# Antibody variants against a 4Fe-4S ferredoxin-type protein

The target was a 4Fe-4S ferredoxin-type domain-containing protein, rich in cysteines and acidic residues, and the binder was an antibody Fv.

Target sequence: MAIIITDECINCGACEPECPNTAIYEGGVEWSYEEGTEVEGDFQLHNGKTANAGLMNEPVSDDFYFIVSDKCTECVGFHEEPQCAAVCPVDCCLPDPEHVETEATLLQKKAIMHPSEE

Starting Fv: VH: QVQLQQSGPRLVRPSQTLSLTCAISGDSVNSKGAIWSWIRQSPSRGLEWLGRTLYSVRWGDDYAVSVKSRITVNPDTSRNQFTLQLNSVTPEDTALYYCARIVFYDGDRSQVFGYWGQGTLVTVSS VL: QSALTQPASVSGSPGQSITISCTGTSSDVRNLKRVSWYQQHPDKAPKVLLYEVSKRPSGVSSRFSGSKSGNTASLTISGLQAEDQADYHCSSYAKGRTHVFGGGTKLTVL

Predicted structure:
Amino acid sequence: MAIIITDECINCGACEPECPNTAIYEGGVEWSYEEGTEVEGDFQLHNGKTANAGLMNEPVSDDFYFIVSDKCTECVGFHEEPQCAAVCPVDCCLPDPEHVETEATLLQKKAIMHPSEE
Amino acid sequence: QVQLQQSGPRLVRPSQTLSLTCAISGDSVNSKGAIWSWIRQSPSRGLEWLGRTLYSVRWGDDYAVSVKSRITVNPDTSRNQFTLQLNSVTPEDTALYYCARIVFYDGDRSQVFGYWGQGTLVTVSS
Amino acid sequence: QSALTQPASVSGSPGQSITISCTGTSSDVRNLKRVSWYQQHPDKAPKVLLYEVSKRPSGVSSRFSGSKSGNTASLTISGLQAEDQADYHCSSYAKGRTHVFGGGTKLTVL
């Protein structure tokens, strides 16, 4: 399951540096696939869609920290548990019921974003 | 039940460092998710948030842009207190200084300053 | 200069309703969904009156209500009483994990 930040977020920023994929952003900040990853130019996401690594995308939330689900591996292949959830002082980093993903899918996402770590 | 008791000098000379202490009872300064803040008040600027600290895995600090080059908020777990250090003060730093703690109401995560110290009037002059 | 603008003063007579505005004036104030209001009597620390625009903590009179329209939050005090004479401050989250307060409004009860 991808991780989502709920509206219980207190905007402390503790989670942001713990993400191995730079999937976590302050509210209102534009984001890209290339930040914190090895993707460049046009590439395919794990679901087959084409994306551009350098394109800046609209923020997922204006108000609170947010997680870009396509960049979230739930730390599979990096850590035994999601590090954002481990450090959140208010426990607002929770499994996203709208993004239930298998370990195989999460490892594929890691391989796409970090091919040199294979 | 949280209580905040302030202490510190009432007079500081220009260019020196202003240091204030906020002693905590009814909670621990290193409680996970507790947010400890400094706010000051003057006739010309009203209430002005200065900064805060909180503990999660490590201490995290955020400061107001207007003071961030001069300010430090320091927790002290052994004395269960936190301090304000403001360097290179000028007469414009004359204000009533408050320490405060964020509270969260049931079902909401709004950052609300629910506990306040008694206030310390600090004058910066020669 | 504050990113939240309040009138410097307002006045009203006992029994009237009055409204105090709080307007976001810069991009640093991302939204007003979590505006809080504080009441401050002379020589006392501020006390929370409303949070999240319109919610009241336990013990705060229903005479105090809040609303938001666009970039402006409002505190309304109905049935004005002498004890309501105080300073009123709004606050909001701001960019970079910071907080801002409005300049404050002195309410005089005539």

The site combined loop residues, including D7 to A14, E26, D63, Y65 and P89, with helical residues such as E16, P17, E18 and V87. Numbering is sequential along each chain and follows no antibody scheme. Binder residues are marked heavy or light, and all others belong to the target.

Nothing was measured at the bench: the structures were predicted, and each effect was judged from the computed interface. Each mutant was compared with the parent sequence, the best design up to that point.

## 1. Light R97S

Light R97S, in CDR-L3, ranked worse and was dropped. The arginine had rested against G13 and Y65, whereas the serine mutant could not be placed on the target with confidence. Serine may have been too short to reach that surface.

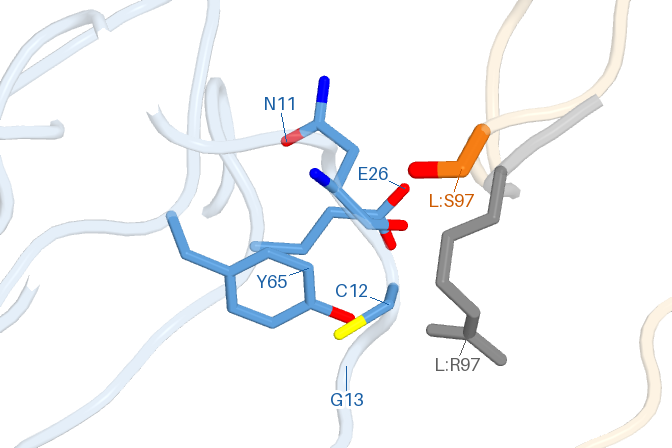
Light R97S is overlaid on the parent pose near G13, E26 and Y65, with the old side chain gray, the new one orange and target residues blue. Here and below, any dashes link polar atoms that lie close in one sampled model; the text follows the consensus of the predictions, so the two can differ.

## 2. Heavy S56I

The predicted effect of heavy S56I, in CDR-H2, was negative, so serine stayed. It had sat against P89, and with isoleucine no reliable complex emerged. A larger, branched side chain may have crowded a spot suited to a small polar one.

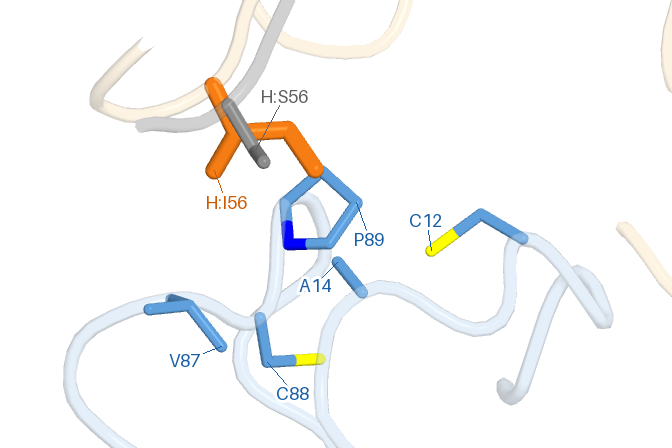
Heavy S56I is shown beside V87, C88 and P89.

## 3. Light R97M

With light R97M, the Fv was predicted to bind more weakly, and the swap was set aside. The mutant's position was too uncertain to say whether methionine replaced the arginine's contacts with G13 and Y65. Since methionine offers much of the same length, the result suggested that arginine's charged, hydrogen-bonding tip mattered as well as its reach.

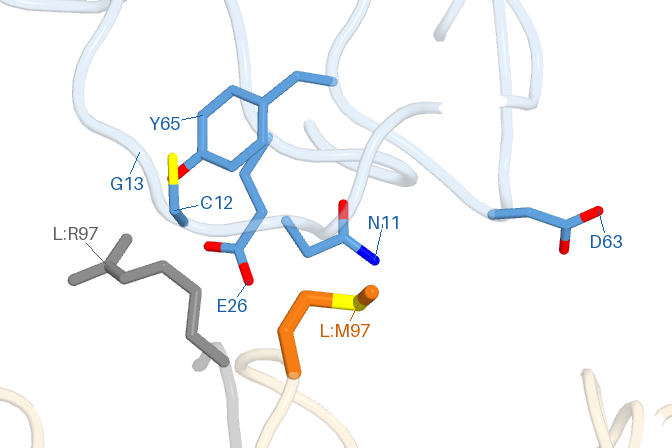
Light R97M is superimposed on the parent pose near G13, E26 and Y65.

## 4. Heavy R109P

Heavy R109P, in CDR-H3, ranked better and entered the parent sequence. Arginine had lain against E8 and I10 without forming a salt bridge. Proline instead met N11 and F64, while heavy L54 picked up a contact with A14. Its compact ring restricts the backbone and may have held the loop in a shape that fitted the site.

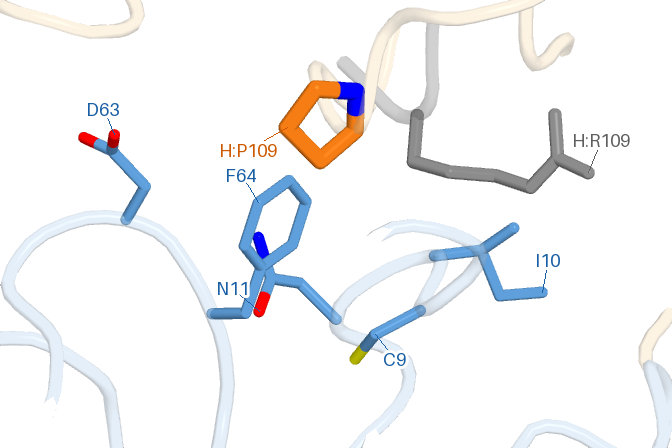
Heavy R109P appears near I10, N11 and F64, with the old binder laid onto the new pose.

## 5. Light R34Y

Light R34Y, in CDR-L1, had a negative predicted effect and was not kept. In the parent sequence, the arginine lay against D63, formed a salt bridge with it and hydrogen-bonded to its backbone. The tyrosine mutant gave no trustworthy arrangement. A bulky neutral ring was probably a poor match for this acidic patch.

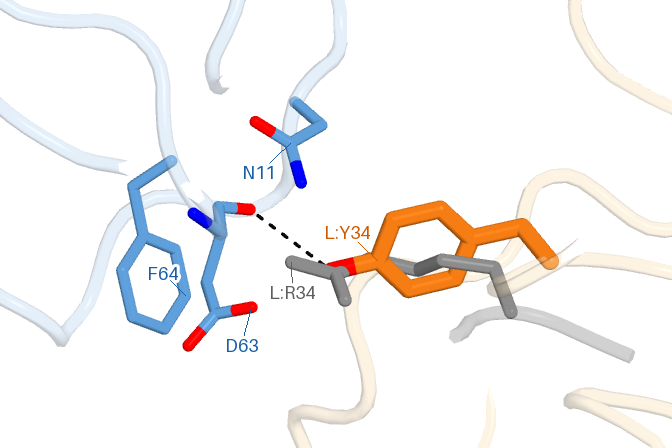
Light R34Y is drawn with N11, D63 and F64.

## 6. Light R34K

The light R34K mutant was predicted to bind more tightly and became the parent sequence. Lysine gave up the arginine's interactions with D63 and only grazed F64. Elsewhere, heavy P109 came against I10, and new hydrogen bonds ran from heavy Q111 to the I10 backbone and from light R30 to the D62 backbone. Heavy I35 lost contact with C12, as did heavy L54 with A14.

The lysine's own contacts did not explain the gain. A slimmer side chain that remained positive may have let the rest of the interface settle differently.

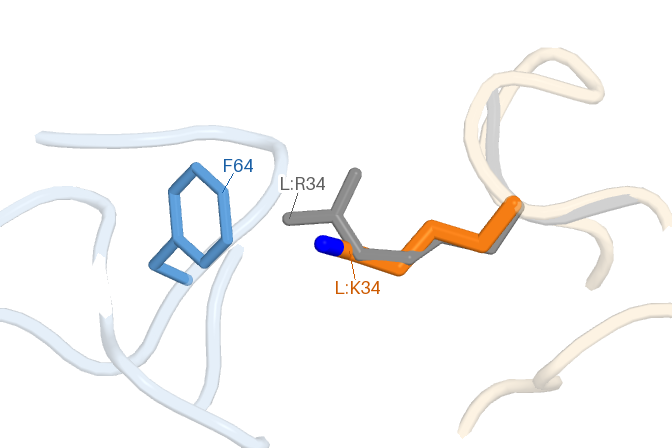
Light R34K is shown beside F64, with the old binder fitted onto the new pose.

## 7. Light R97H

Light R97H ranked far worse, leaving arginine in place. By this stage the arginine touched C12 and Y65, hydrogen-bonded to Y65 and formed a salt bridge with E16. The histidine mutant had no dependable placement. Being shorter and mostly uncharged, histidine probably lacked the combination of reach and charge, as did serine and methionine.

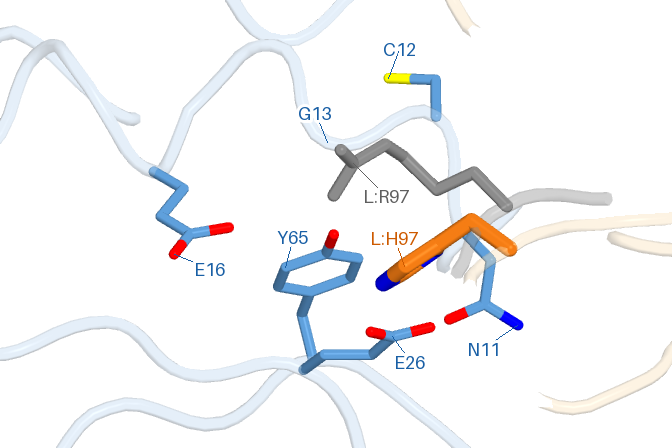
Light R97H is overlaid on the parent pose near C12, E16 and Y65.

## 8. Light N31R

For light N31R, in CDR-L1, the predicted effect was negative, and asparagine was retained. It had only brushed D63, but arginine found no lasting partner at all. Hydrogen bonds from light R30 to the D62 backbone and from light Y93 to the N11 backbone also disappeared. Extra positive charge was apparently not enough, even against an acidic target.

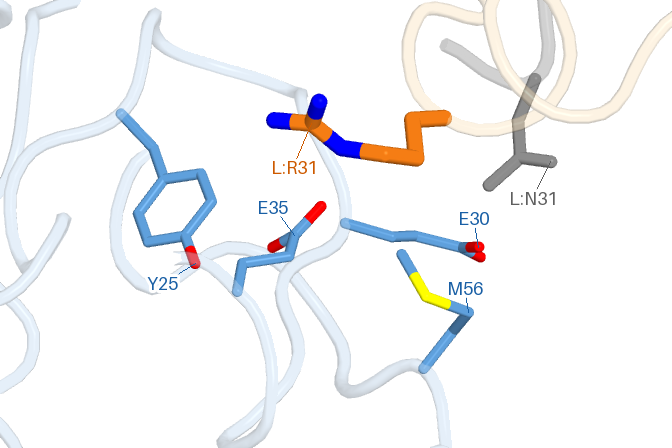
Light N31R appears with Y25, E30, E35 and M56, with the old binder laid onto the new pose.

## 9. Heavy G60Y

Heavy G60Y, in CDR-H2, ranked far better and was carried forward. Glycine had made no consistent contact, whereas tyrosine lay against A14 and P17 and hydrogen-bonded to E18. The ring probably covered an unused nonpolar patch while its hydroxyl reached the neighbouring acid. That seemed to outweigh the loss of the bond between light R30 and the D62 backbone.

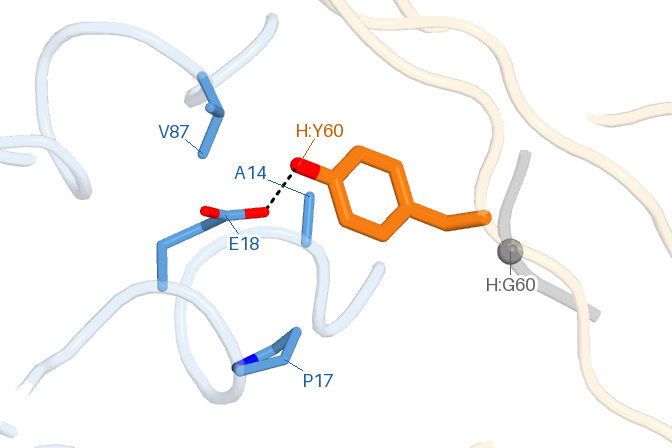
Heavy G60Y is shown with A14, P17, E18 and V87.

## 10. Heavy Y60V

Much weaker binding was predicted for heavy Y60V, so tyrosine stayed. Valine still touched A14 but reached neither P17 nor E18, and light Y93 lost its hydrogen bond to the N11 backbone. This suggested that a small hydrophobic contact could not replace tyrosine's broad ring and polar tip, although it did not separate their contributions.

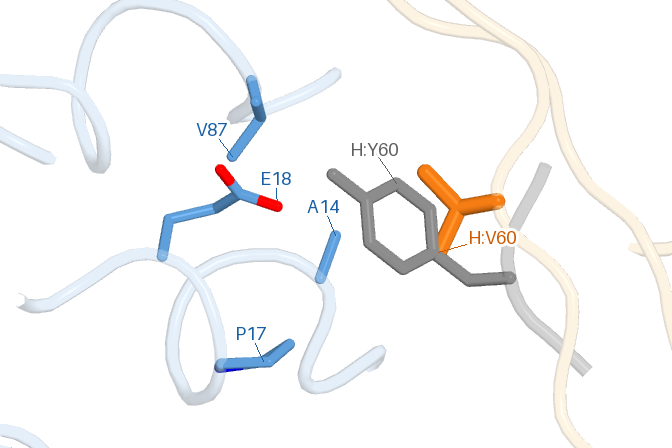
Heavy Y60V is drawn beside A14, P17, E18 and V87.

## 11. Heavy R58N

Heavy R58N, in CDR-H2, had a roughly neutral predicted effect, and the parent sequence was unchanged. The salt bridge to E18 became a hydrogen bond, and heavy Y60 gained packing against the same glutamate. A neutral polar partner for E18 thus appeared to serve about as well as a charged one.

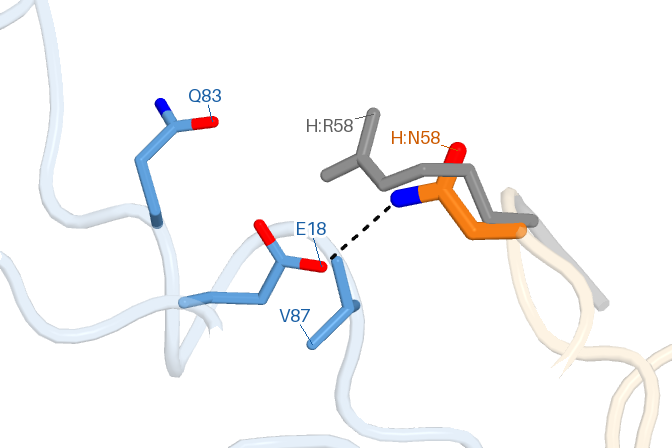
Heavy R58N is shown near E18, Q83 and V87.

## 12. Heavy P109H

The heavy P109H mutant ranked worse and was discarded. Where proline had rested on I10, histidine lay against D7 and E8 and hydrogen-bonded to the backbone of D7 and C9, while its own backbone bonded to N11. Light Y93, however, lost both its packing and its hydrogen bond at N11. As the comparison with arginine had suggested, proline's shape may have mattered more than a larger polar side chain's contacts.

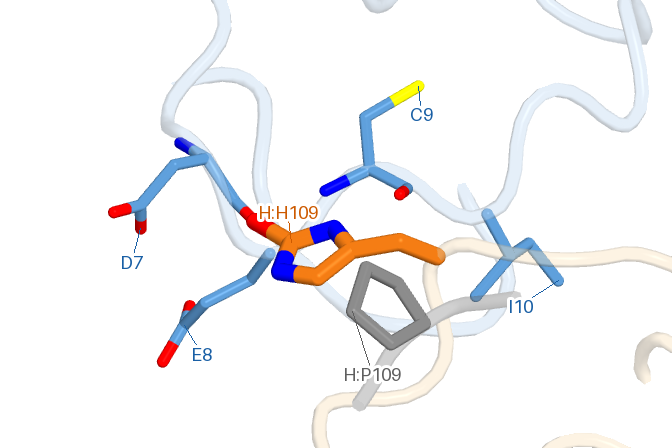
Heavy P109H is drawn with D7, E8, C9 and I10.

## 13. Heavy L54Y

The predicted effect of heavy L54Y, in CDR-H2, was strongly negative, and leucine remained. It had nestled against C12, while the tyrosine mutant yielded no convincing complex. The space beside that cysteine was probably too tight for a long, rigid aromatic side chain.

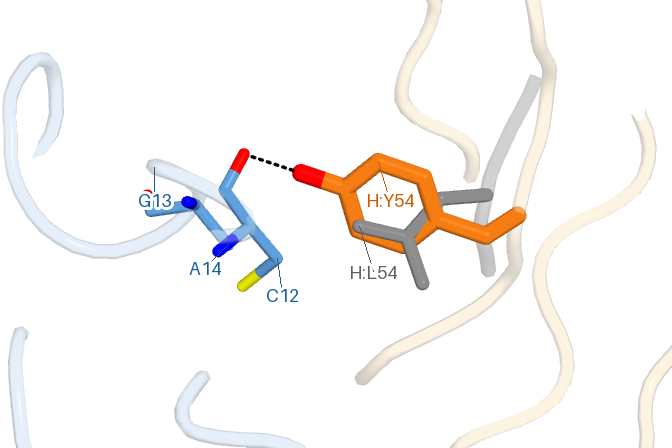
Heavy L54Y appears beside C12, G13 and A14.

## 14. Light K33R

Light K33R, in CDR-L1, ranked about level with the parent sequence and was not adopted. Arginine preserved the lysine's salt bridge with D63 and added packing against it. The shared positive charge seemed to be what counted.

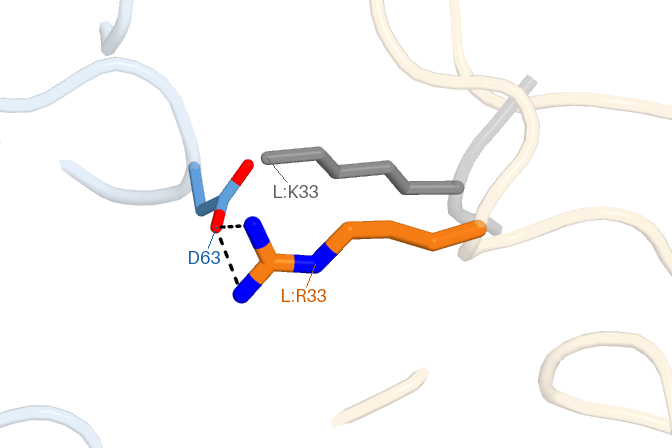
Light K33R is shown next to D63.

## The resulting design

The best design carried heavy G60Y/R109P and light R34K. It ranked far better than the start, and its interface was predicted with confidence.

Final Fv: VH: QVQLQQSGPRLVRPSQTLSLTCAISGDSVNSKGAIWSWIRQSPSRGLEWLGRTLYSVRWYDDYAVSVKSRITVNPDTSRNQFTLQLNSVTPEDTALYYCARIVFYDGDPSQVFGYWGQGTLVTVSS VL: QSALTQPASVSGSPGQSITISCTGTSSDVRNLKKVSWYQQHPDKAPKVLLYEVSKRPSGVSSRFSGSKSGNTASLTISGLQAEDQADYHCSSYAKGRTHVFGGGTKLTVL

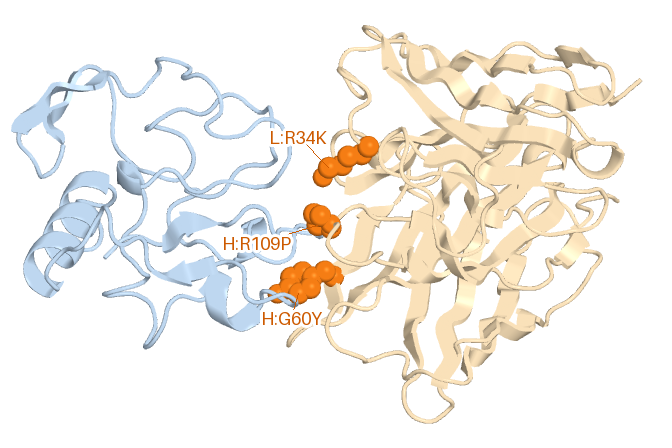
The whole final complex is shown with the target pale blue, the binder pale orange and the side chains that differ from the start as orange spheres.

## What the predictions favored

On the heavy chain, the predictions favored side chains that matched the shape of the site. Heavy Y60 gave the largest gain, spanning A14, P17 and E18. Proline was preferred at heavy 109, where it joined heavy F104 against I10. Heavy L54 at C12 and the small heavy S56 at V87 and P89 both ranked above bulkier replacements. Heavy R52, heavy Q111 and light Y93 hydrogen-bonded to the target backbone from I10 to C12, though none was varied.

On the light chain, they favored well-placed positive charge. Light R97, linking E16, C12 and Y65, outranked every replacement tried. Lysine was preferred at light 34, while either lysine or arginine at light 33 could pair with D63. Heavy 58 was also tolerant, meeting E18 with arginine or asparagine.

The predictions argued against extra bulk at heavy 54 and 56, tyrosine at light 34, shorter side chains at heavy 60 or light 97, and an unpartnered arginine at light 31. Heavy P109H added a broader caution against gaining local hydrogen bonds while losing contacts elsewhere in the interface.